The target is the UPF0235 protein ENN05_02685 from a Deltaproteobacteria bacterium.

Target sequence: MWIRGSNDSTIVECRIHPNSSRDSIDGIKEDRLCVRLSAPPIEGRANKALIRFFSKQLHLAKARITIIQGEKSRIKVLCLEGIGTEEVLSGLSITL

Starting nanobody, numbered sequentially along the chain: EVQLVESGGGLVQAGGSLRLSCVASGITISGRLMAWYRQPPGNERDWVATIVGNETFYADSVKGRFTVSRDNAKNTLYLQMNSLEPEDTATYYCWDKRRDIWGQGTLVTVSS

The predicted pose of the binder on its target:
């Protein structure tokens, strides 16, 4: 499942779509959260943009957001420390 | 002072196994996001495995062969490496995300 709790952290599986007109959530497809980013598909730039996007949407410090898998891939796994799954869903305006 | 000290590296034949240890001091590792990286000779540091809480994650190249774990009582992170290949030759580093600290590394050499 694309979102799950682990201790006091939340794990999120994403598919990234760079070169979009703006940063947004594009729904859930193939059990992954689809995230559109305006940043170019240059690995370091897209990763920074992804972290910034989640930080802004969830009011969560960037230091609490870690790409734990898929640093060089469009398929990424994020760890969000100090936030539960319900808070993440609410912050991203997602109803399951 | 916070320190991570890796050990357990060495020379091993292809197909063999090694267990690396990373002993932490100055922090309690329980639940923390920690990872193993490796740096092959003449190359950049590559991600190997991550543990956070009870969740583990692996690079495709090591999945099914390597296992990351921790022993909270010993404040030690482990990397069990099975079915070793010459391409696994590297210096292996332990990393703690919260403090952004690395160990000194332990060299693993896999001979064919």
């Amino acid at each position: 499942m694309w979102i799950r709790g682990s201790n006091d952290s939340t794990i999120v599986e994403c598919r990234i779509h760079p070169n979009s007109s703006r940063d947004s959530i594009d729904g859930i497809k193939e059990d992954r959260l689809c995230v559109r980013l305006s940043a170019p598909p240059i690995e370091g730039r897209a990763n920074k943009a992804l972290i910034r996007f989640f930080s802004k949407q969830l009011h969560l410090a960037k230091a609490r957001i870690t790409i734990i898998q898929g640093e060089k891939s469009r398929i990424k796994v994020l760890c969000l420390e100090g936030i539960g799954t319900e808070e993440v869903l609410s912050g991203l305006s997602i109803t399951l | 002072e916070v320190q991570l000290v890796e050990s357990g590296g060495g020379l091993v034949q292809a197909g063999g196994s090694l267990r690396l240890s990373c002993v932490a001091s100055g922090i309690t590792i329980s639940g923390r996001l920690m990872a193993w990286y490796r740096q092959p000779p003449g190359n950049e540091r590559d991600w190997v495995a991550t543990i956070v809480g009870n969740e583990t994650f692996y690079a495709d190249s090591v999945k099914g062969r390597f296992t990351v774990s921790r022993d909270n009582a010993k404040n030690t992170l482990y990397l069990q490496m099975n079915s070793l290949e010459p391409e696994d030759t590297a210096t292996y580093y332990c990393w703690d995300k919260r403090r952004d600290i690395w160990g000194q590394g332990t060299l693993v050499t896999v001979s064919s």

However plausible, the structures and binding effects described here are predictions, not measurements.

## Mutant 1: p.Glu55Lys

Is binding better after p.Glu55Lys in the binder's CDR2, or not?

Prediction: It is worse. Glu55 forms a salt bridge with target Arg4, whereas the mutant finds no reliable placement on the target. Reversing the charge probably turns attraction into repulsion.

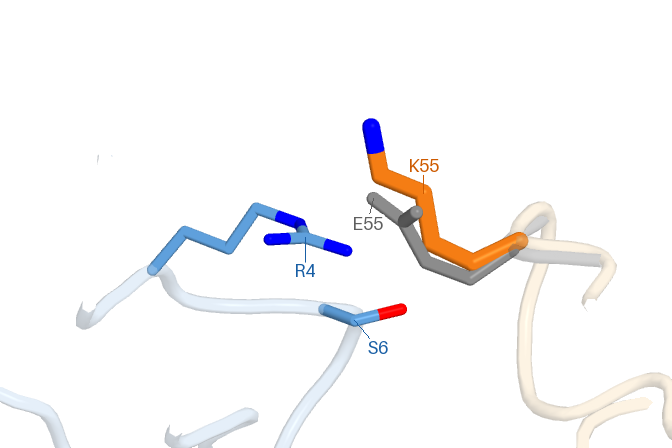
The p.Glu55Lys change on the baseline pose, with the old side chain gray, the new one orange, and target Arg4 and Ser6 blue. In every panel, a dashed line is a polar contact in that particular model; some don't hold up in repeat predictions, and the text doesn't count them.

## Mutant 2: p.Glu55Arg

Does p.Glu55Arg disrupt the binder's association with the target?

Prediction: Yes, association is disrupted. The acid that pairs with target Arg4 is gone, and the binding geometry is again uncertain. Arginine shares lysine's positive charge and likely shares its problem.

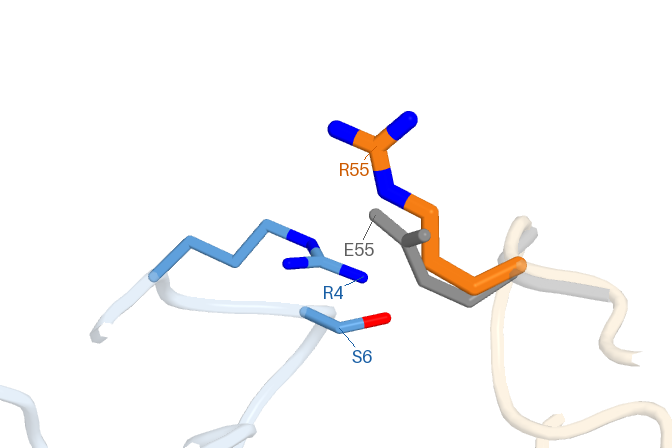
The p.Glu55Arg change on the baseline pose, with target Arg4 and Ser6.

## Mutant 3: p.Phe57Glu

Is binding impaired by p.Phe57Glu, also in CDR2?

Prediction: Yes, it is impaired. Phe57 rests against target Ile68 and Val77, but with glutamate no convincing complex emerges. Burying a charge against these hydrophobic residues is probably costly.

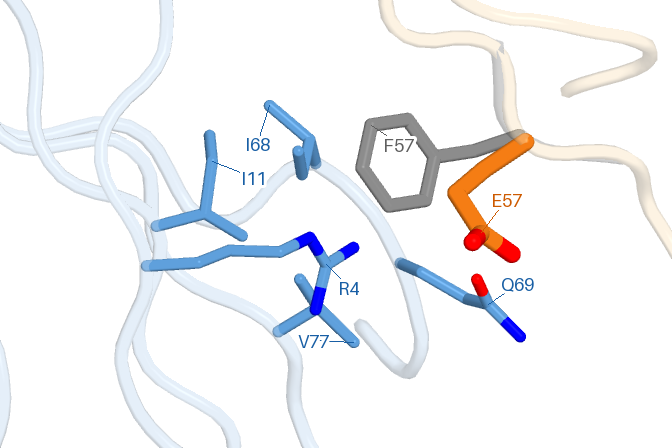
The p.Phe57Glu change on the baseline pose, with target Ile11, Ile68 and Val77.

## Mutant 4: p.Arg32Ser

Which tag fits p.Arg32Ser in CDR1: better, worse or tie?

Prediction: Better, by far, and this becomes the baseline. Neither arginine nor serine touches the target consistently, so local contacts do not explain the gain.

The whole binder shifts, however. Its framework Tyr37 now hydrogen-bonds to the backbone of target Ile68, its Trp47 leans on that residue, and its Leu33 trades target Thr66 for Glu81. Binder Glu55 loses the salt bridge to target Arg4, and binder Phe57 leaves target Ile68. The new arrangement may simply fit better.

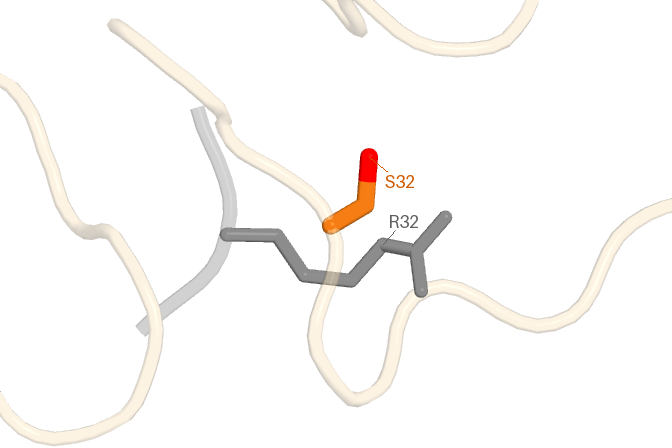
The p.Arg32Ser change, with no target residue close enough to draw.

## Mutant 5: p.Phe57Ile and p.Tyr58Phe

If p.Phe57Ile and p.Tyr58Phe in CDR2 were the only differences from the baseline, would binding remain the same?

Prediction: No, it would decrease sharply. Phe57 now lies against target Gly5, Ser9 and Ile11; isoleucine keeps these neighbours and adds Arg4. The backbone hydrogen bond from binder Tyr58 to target Arg4 fades to a glancing contact with phenylalanine. Binder Glu55 also loses its bond to the backbone of target Ser9, though it escapes the like charge of Asp8. The lost bonds or the missing flat ring at 57 may matter, but neither change is tested alone.

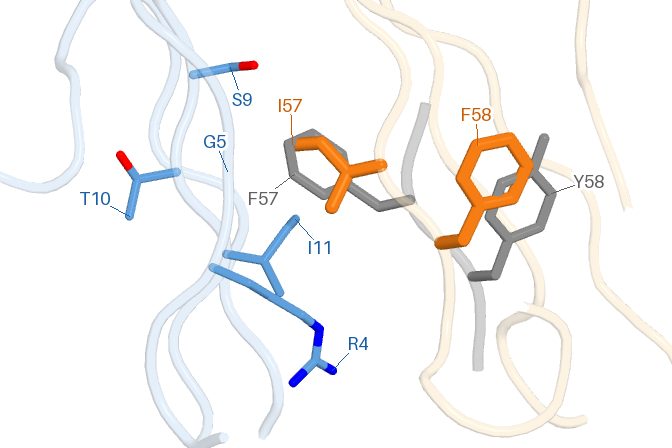
The p.Phe57Ile and p.Tyr58Phe changes, with target Arg4, Gly5, Ser9 and Ile11.

## Mutant 6: p.Glu55Gly

Would the p.Glu55Gly mutant be a stronger or a weaker candidate for binding?

Prediction: Much stronger, it seems, and Gly55 joins Ser32 in the baseline. In the shifted pose, Glu55 hydrogen-bonds to target Ser6 and the backbone of Ser9, but presses against negatively charged Asp8. Glycine only grazes target Ser6 and Asn7.

Meanwhile, binder Thr56 gains a backbone hydrogen bond to target Ser6, binder Phe57 reaches that same serine, and binder Trp47 meets target Ile11. Removing the side chain plausibly relieves repulsion and lets its neighbours settle closer.

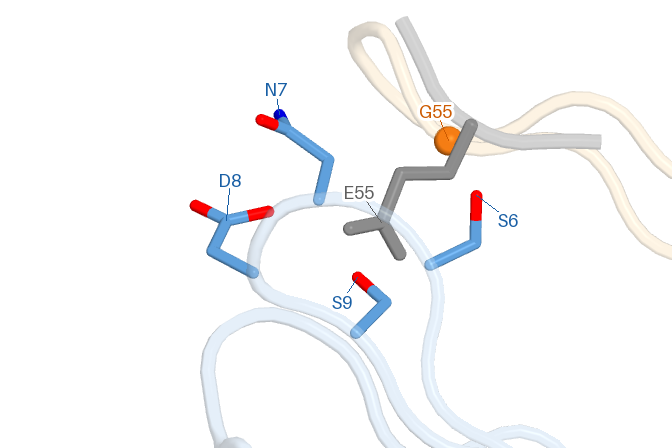
The p.Glu55Gly change, with target Ser6, Asn7, Asp8 and Ser9.

## Mutant 7: p.Gly55Tyr and p.Phe57Arg

Is binding better after p.Gly55Tyr together with p.Phe57Arg, or not?

Prediction: It is far worse. In the baseline, Gly55 skims the target while Phe57 covers target Gly5, Ser6, Ser9, Thr10 and Ile11. The mutant has no dependable bound arrangement. Tyrosine may crowd the target's loop, and arginine brings charge to an uncharged patch; either could be responsible.

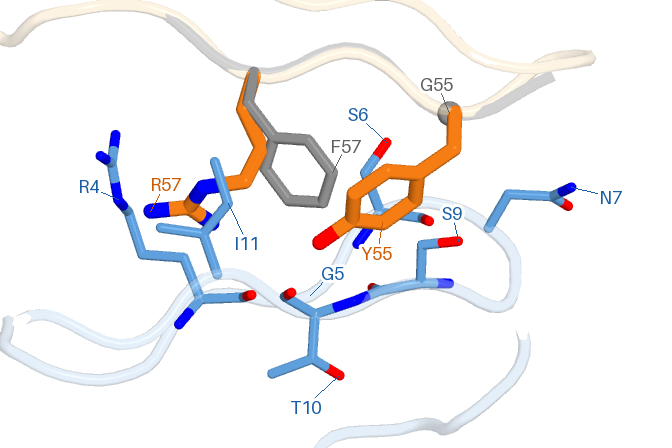
The p.Gly55Tyr and p.Phe57Arg changes on the baseline pose, with target Gly5, Ser6, Asn7, Ser9 and Ile11.

## Mutant 8: p.Gly55Gln

Does p.Gly55Gln disrupt association with the target?

Prediction: Yes, it does. Where glycine hardly makes contact, glutamine restores the hydrogen bonds that glutamate made to target Ser6 and Ser9. Yet the contacts that binder Trp47, Thr56 and Phe57 gained with glycine disappear. Since glutamine is neutral, bulk itself appears to be a liability here, even when it brings hydrogen bonds.

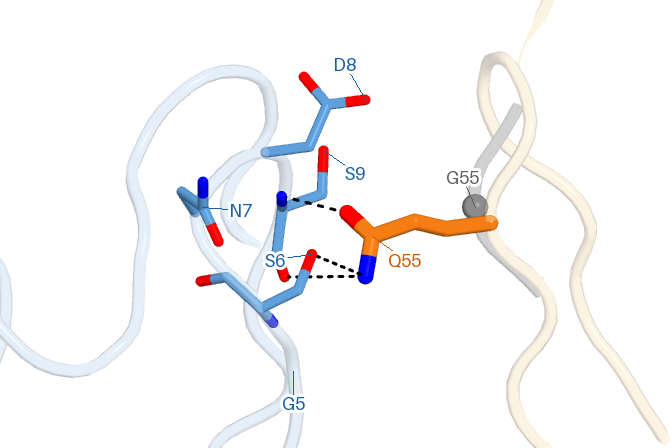
The p.Gly55Gln change, with target Ser6, Asn7, Asp8 and Ser9.

## Mutant 9: p.Leu33Asn and p.Val52Thr

Is binding impaired by combining p.Leu33Asn in CDR1 with p.Val52Thr in CDR2?

Prediction: Yes, severely. Leu33 sits against target Thr66, Cys79 and Glu81, and Val52 also touches that glutamate. With both replaced, the binder cannot be placed with confidence. Polar groups probably suit this packed region poorly, although the two effects cannot be separated.

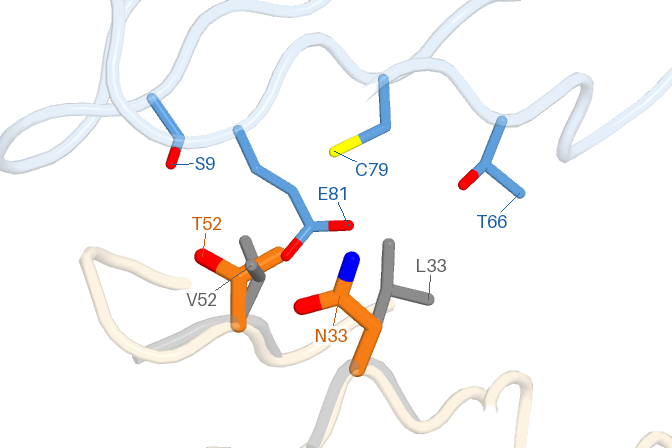
The p.Leu33Asn and p.Val52Thr changes on the baseline pose, with target Thr66, Cys79 and Glu81.

## Mutant 10: p.Phe57Trp and p.Tyr58Phe

Is p.Phe57Trp with p.Tyr58Phe better, worse or a tie?

Prediction: Worse, by a wide margin. Tryptophan covers much of the old patch, exchanging target Thr10 for Arg4 and adding a hydrogen bond to Ser9. Binder residue 58 keeps its backbone bond to target Arg4. However, binder Trp47 loses target Ile11, and binder Thr56 loses its bond to target Ser6. The larger ring may prop the surfaces apart, though the change at 58 could contribute.

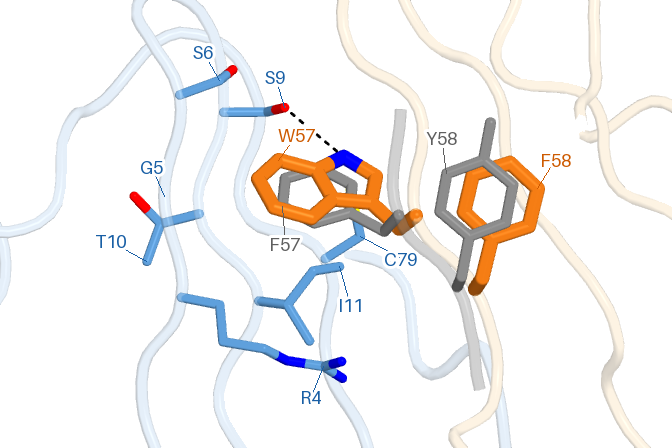
The p.Phe57Trp and p.Tyr58Phe changes, with target Arg4, Ser6, Ser9 and Ile11.

## Mutant 11: p.Phe57Tyr

If p.Phe57Tyr were the only difference from the baseline, would binding remain the same?

Prediction: No, it would decrease. Tyrosine adds hydrogen bonding to target Ser9 but gives up phenylalanine's contact with Ser6 and Thr10. Binder Trp47 and Thr56 suffer the same losses as in the previous mutant. Accommodating even a hydroxyl seems to disturb the surrounding fit.

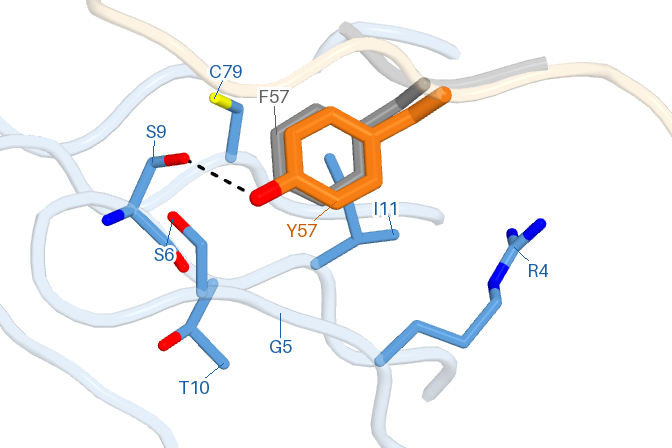
The p.Phe57Tyr change, with target Ser6, Ser9, Thr10 and Ile11.

## Mutant 12: p.Lys97Gly

Would p.Lys97Gly in CDR3 make a stronger or a weaker candidate?

Prediction: Weaker, it seems. Lys97 hydrogen-bonds to target Thr66 and the backbone of Ala63, and forms a salt bridge with Glu81. Glycine makes no lasting contact, and binder Leu33 loses target Cys79 and Glu81. Binder Arg98 takes over the salt bridge, but that apparently cannot replace lysine's reach and hydrogen bonds.

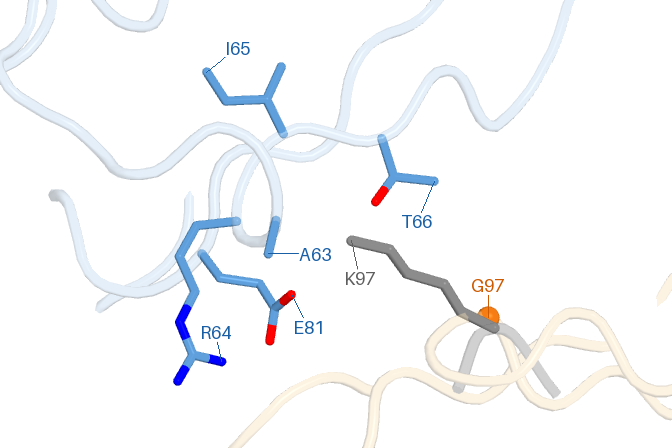
The p.Lys97Gly change, with target Ala63, Thr66 and Glu81.

## Mutant 13: p.Tyr58Asn

Is binding better after p.Tyr58Asn, or not?

Prediction: Not better; it is about the same, so the baseline keeps tyrosine. Both residues bond to target Arg4 through their backbone, which probably explains why the ring is dispensable.

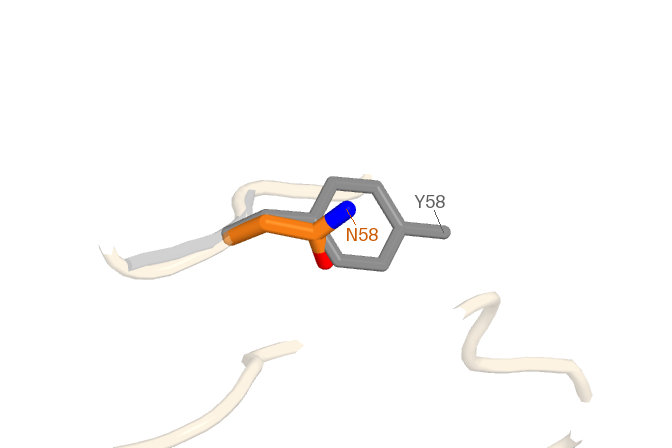
The p.Tyr58Asn change, with no target residue close enough to draw.

## Mutant 14: p.Phe57Asp

Does p.Phe57Asp disrupt the binder's association with the target?

Prediction: Yes, greatly. Phenylalanine spans the target's strands around Gly5 and Ile11, whereas aspartate yields no trustworthy complex. A short, charged side chain likely cannot fill that space or repay the cost of shedding its water.

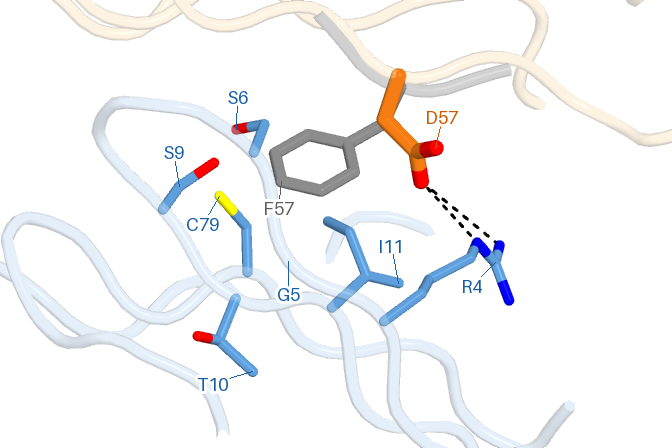
The p.Phe57Asp change, with target Gly5, Ser6, Ser9, Thr10 and Ile11.

## Mutant 15: p.Gly53Arg and p.Tyr58Ile

Is binding impaired by p.Gly53Arg together with p.Tyr58Ile, both in CDR2?

Prediction: Not at all; it is enhanced, and both changes enter the baseline. Residue 53 has no persistent target contact before or after, and Ile58 preserves the backbone bond to target Arg4. Binder Asn54 now nestles against target Asp8 and hydrogen-bonds to it, while binder Lys97 loses its salt bridge to target Glu81. An adjustment of CDR2 may explain the gain, but neither change can be credited alone.

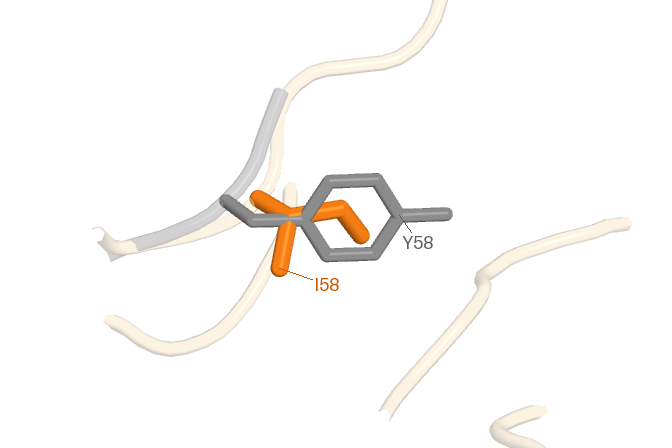
The p.Tyr58Ile change, with no target residue close enough to draw.

## Mutant 16: p.Phe57Tyr

On this new baseline, which tag fits p.Phe57Tyr: better, worse or tie?

Prediction: Worse, this time by far. Tyrosine again trades contact with target Ser6 and Thr10 for hydrogen bonding to Ser9, and binder Thr56 again loses its bond to target Ser6. The repetition suggests that this site has little room for the hydroxyl.

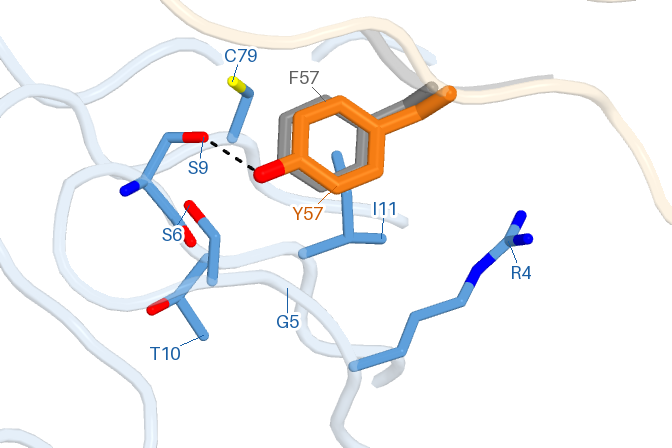
The p.Phe57Tyr change, with target Gly5, Ser6, Ser9, Thr10 and Ile11.

## What the target wants

The best design is mutant 15, which carries p.Arg32Ser, p.Gly53Arg, p.Glu55Gly and p.Tyr58Ile. It is predicted to bind far better than the start, with a confidently modelled interface.

Final sequence: EVQLVESGGGLVQAGGSLRLSCVASGITISGSLMAWYRQPPGNERDWVATIVRNGTFIADSVKGRFTVSRDNAKNTLYLQMNSLEPEDTATYYCWDKRRDIWGQGTLVTVSS

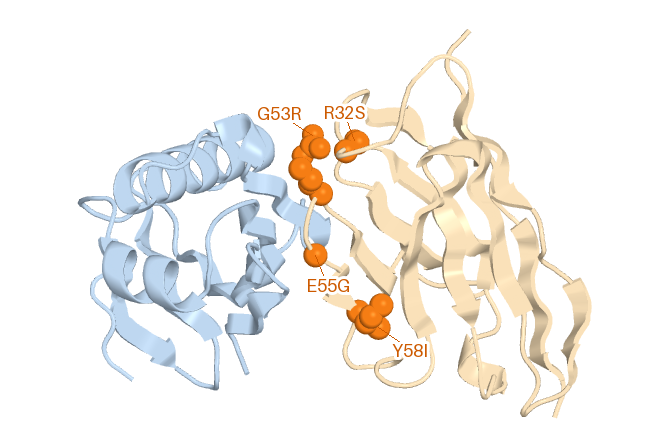
The final complex, with the target pale blue, the binder pale orange and side chains that differ from the start as orange spheres.

Along the target's stretch from Arg4 to Ile11, the predictions favor a close-fitting CDR2: phenylalanine at binder position 57, glycine at 55, and backbone hydrogen bonds from 56 and 58, the latter accepting quite different side chains. Binder Asn54 bonds to target Asp8, and framework Asp60 pairs with target Arg4.

Around target Thr66, Ile68, Cys79 and Glu81, they favor keeping the binder's hydrophobic Leu33 and Val52 and its long hydrogen-bond donor Lys97. Its aromatic Tyr37, Trp47 and Trp95 also contact this region, though none is varied here. Serine is preferred to arginine at binder position 32, despite making no steady contact.

The predictions argue against charge or a larger ring at 57, bulk at 55, making 33 and 52 polar together, and removing the side chain at 97. Above all, they disfavor new hydrogen bonds that come at the expense of the surrounding fit.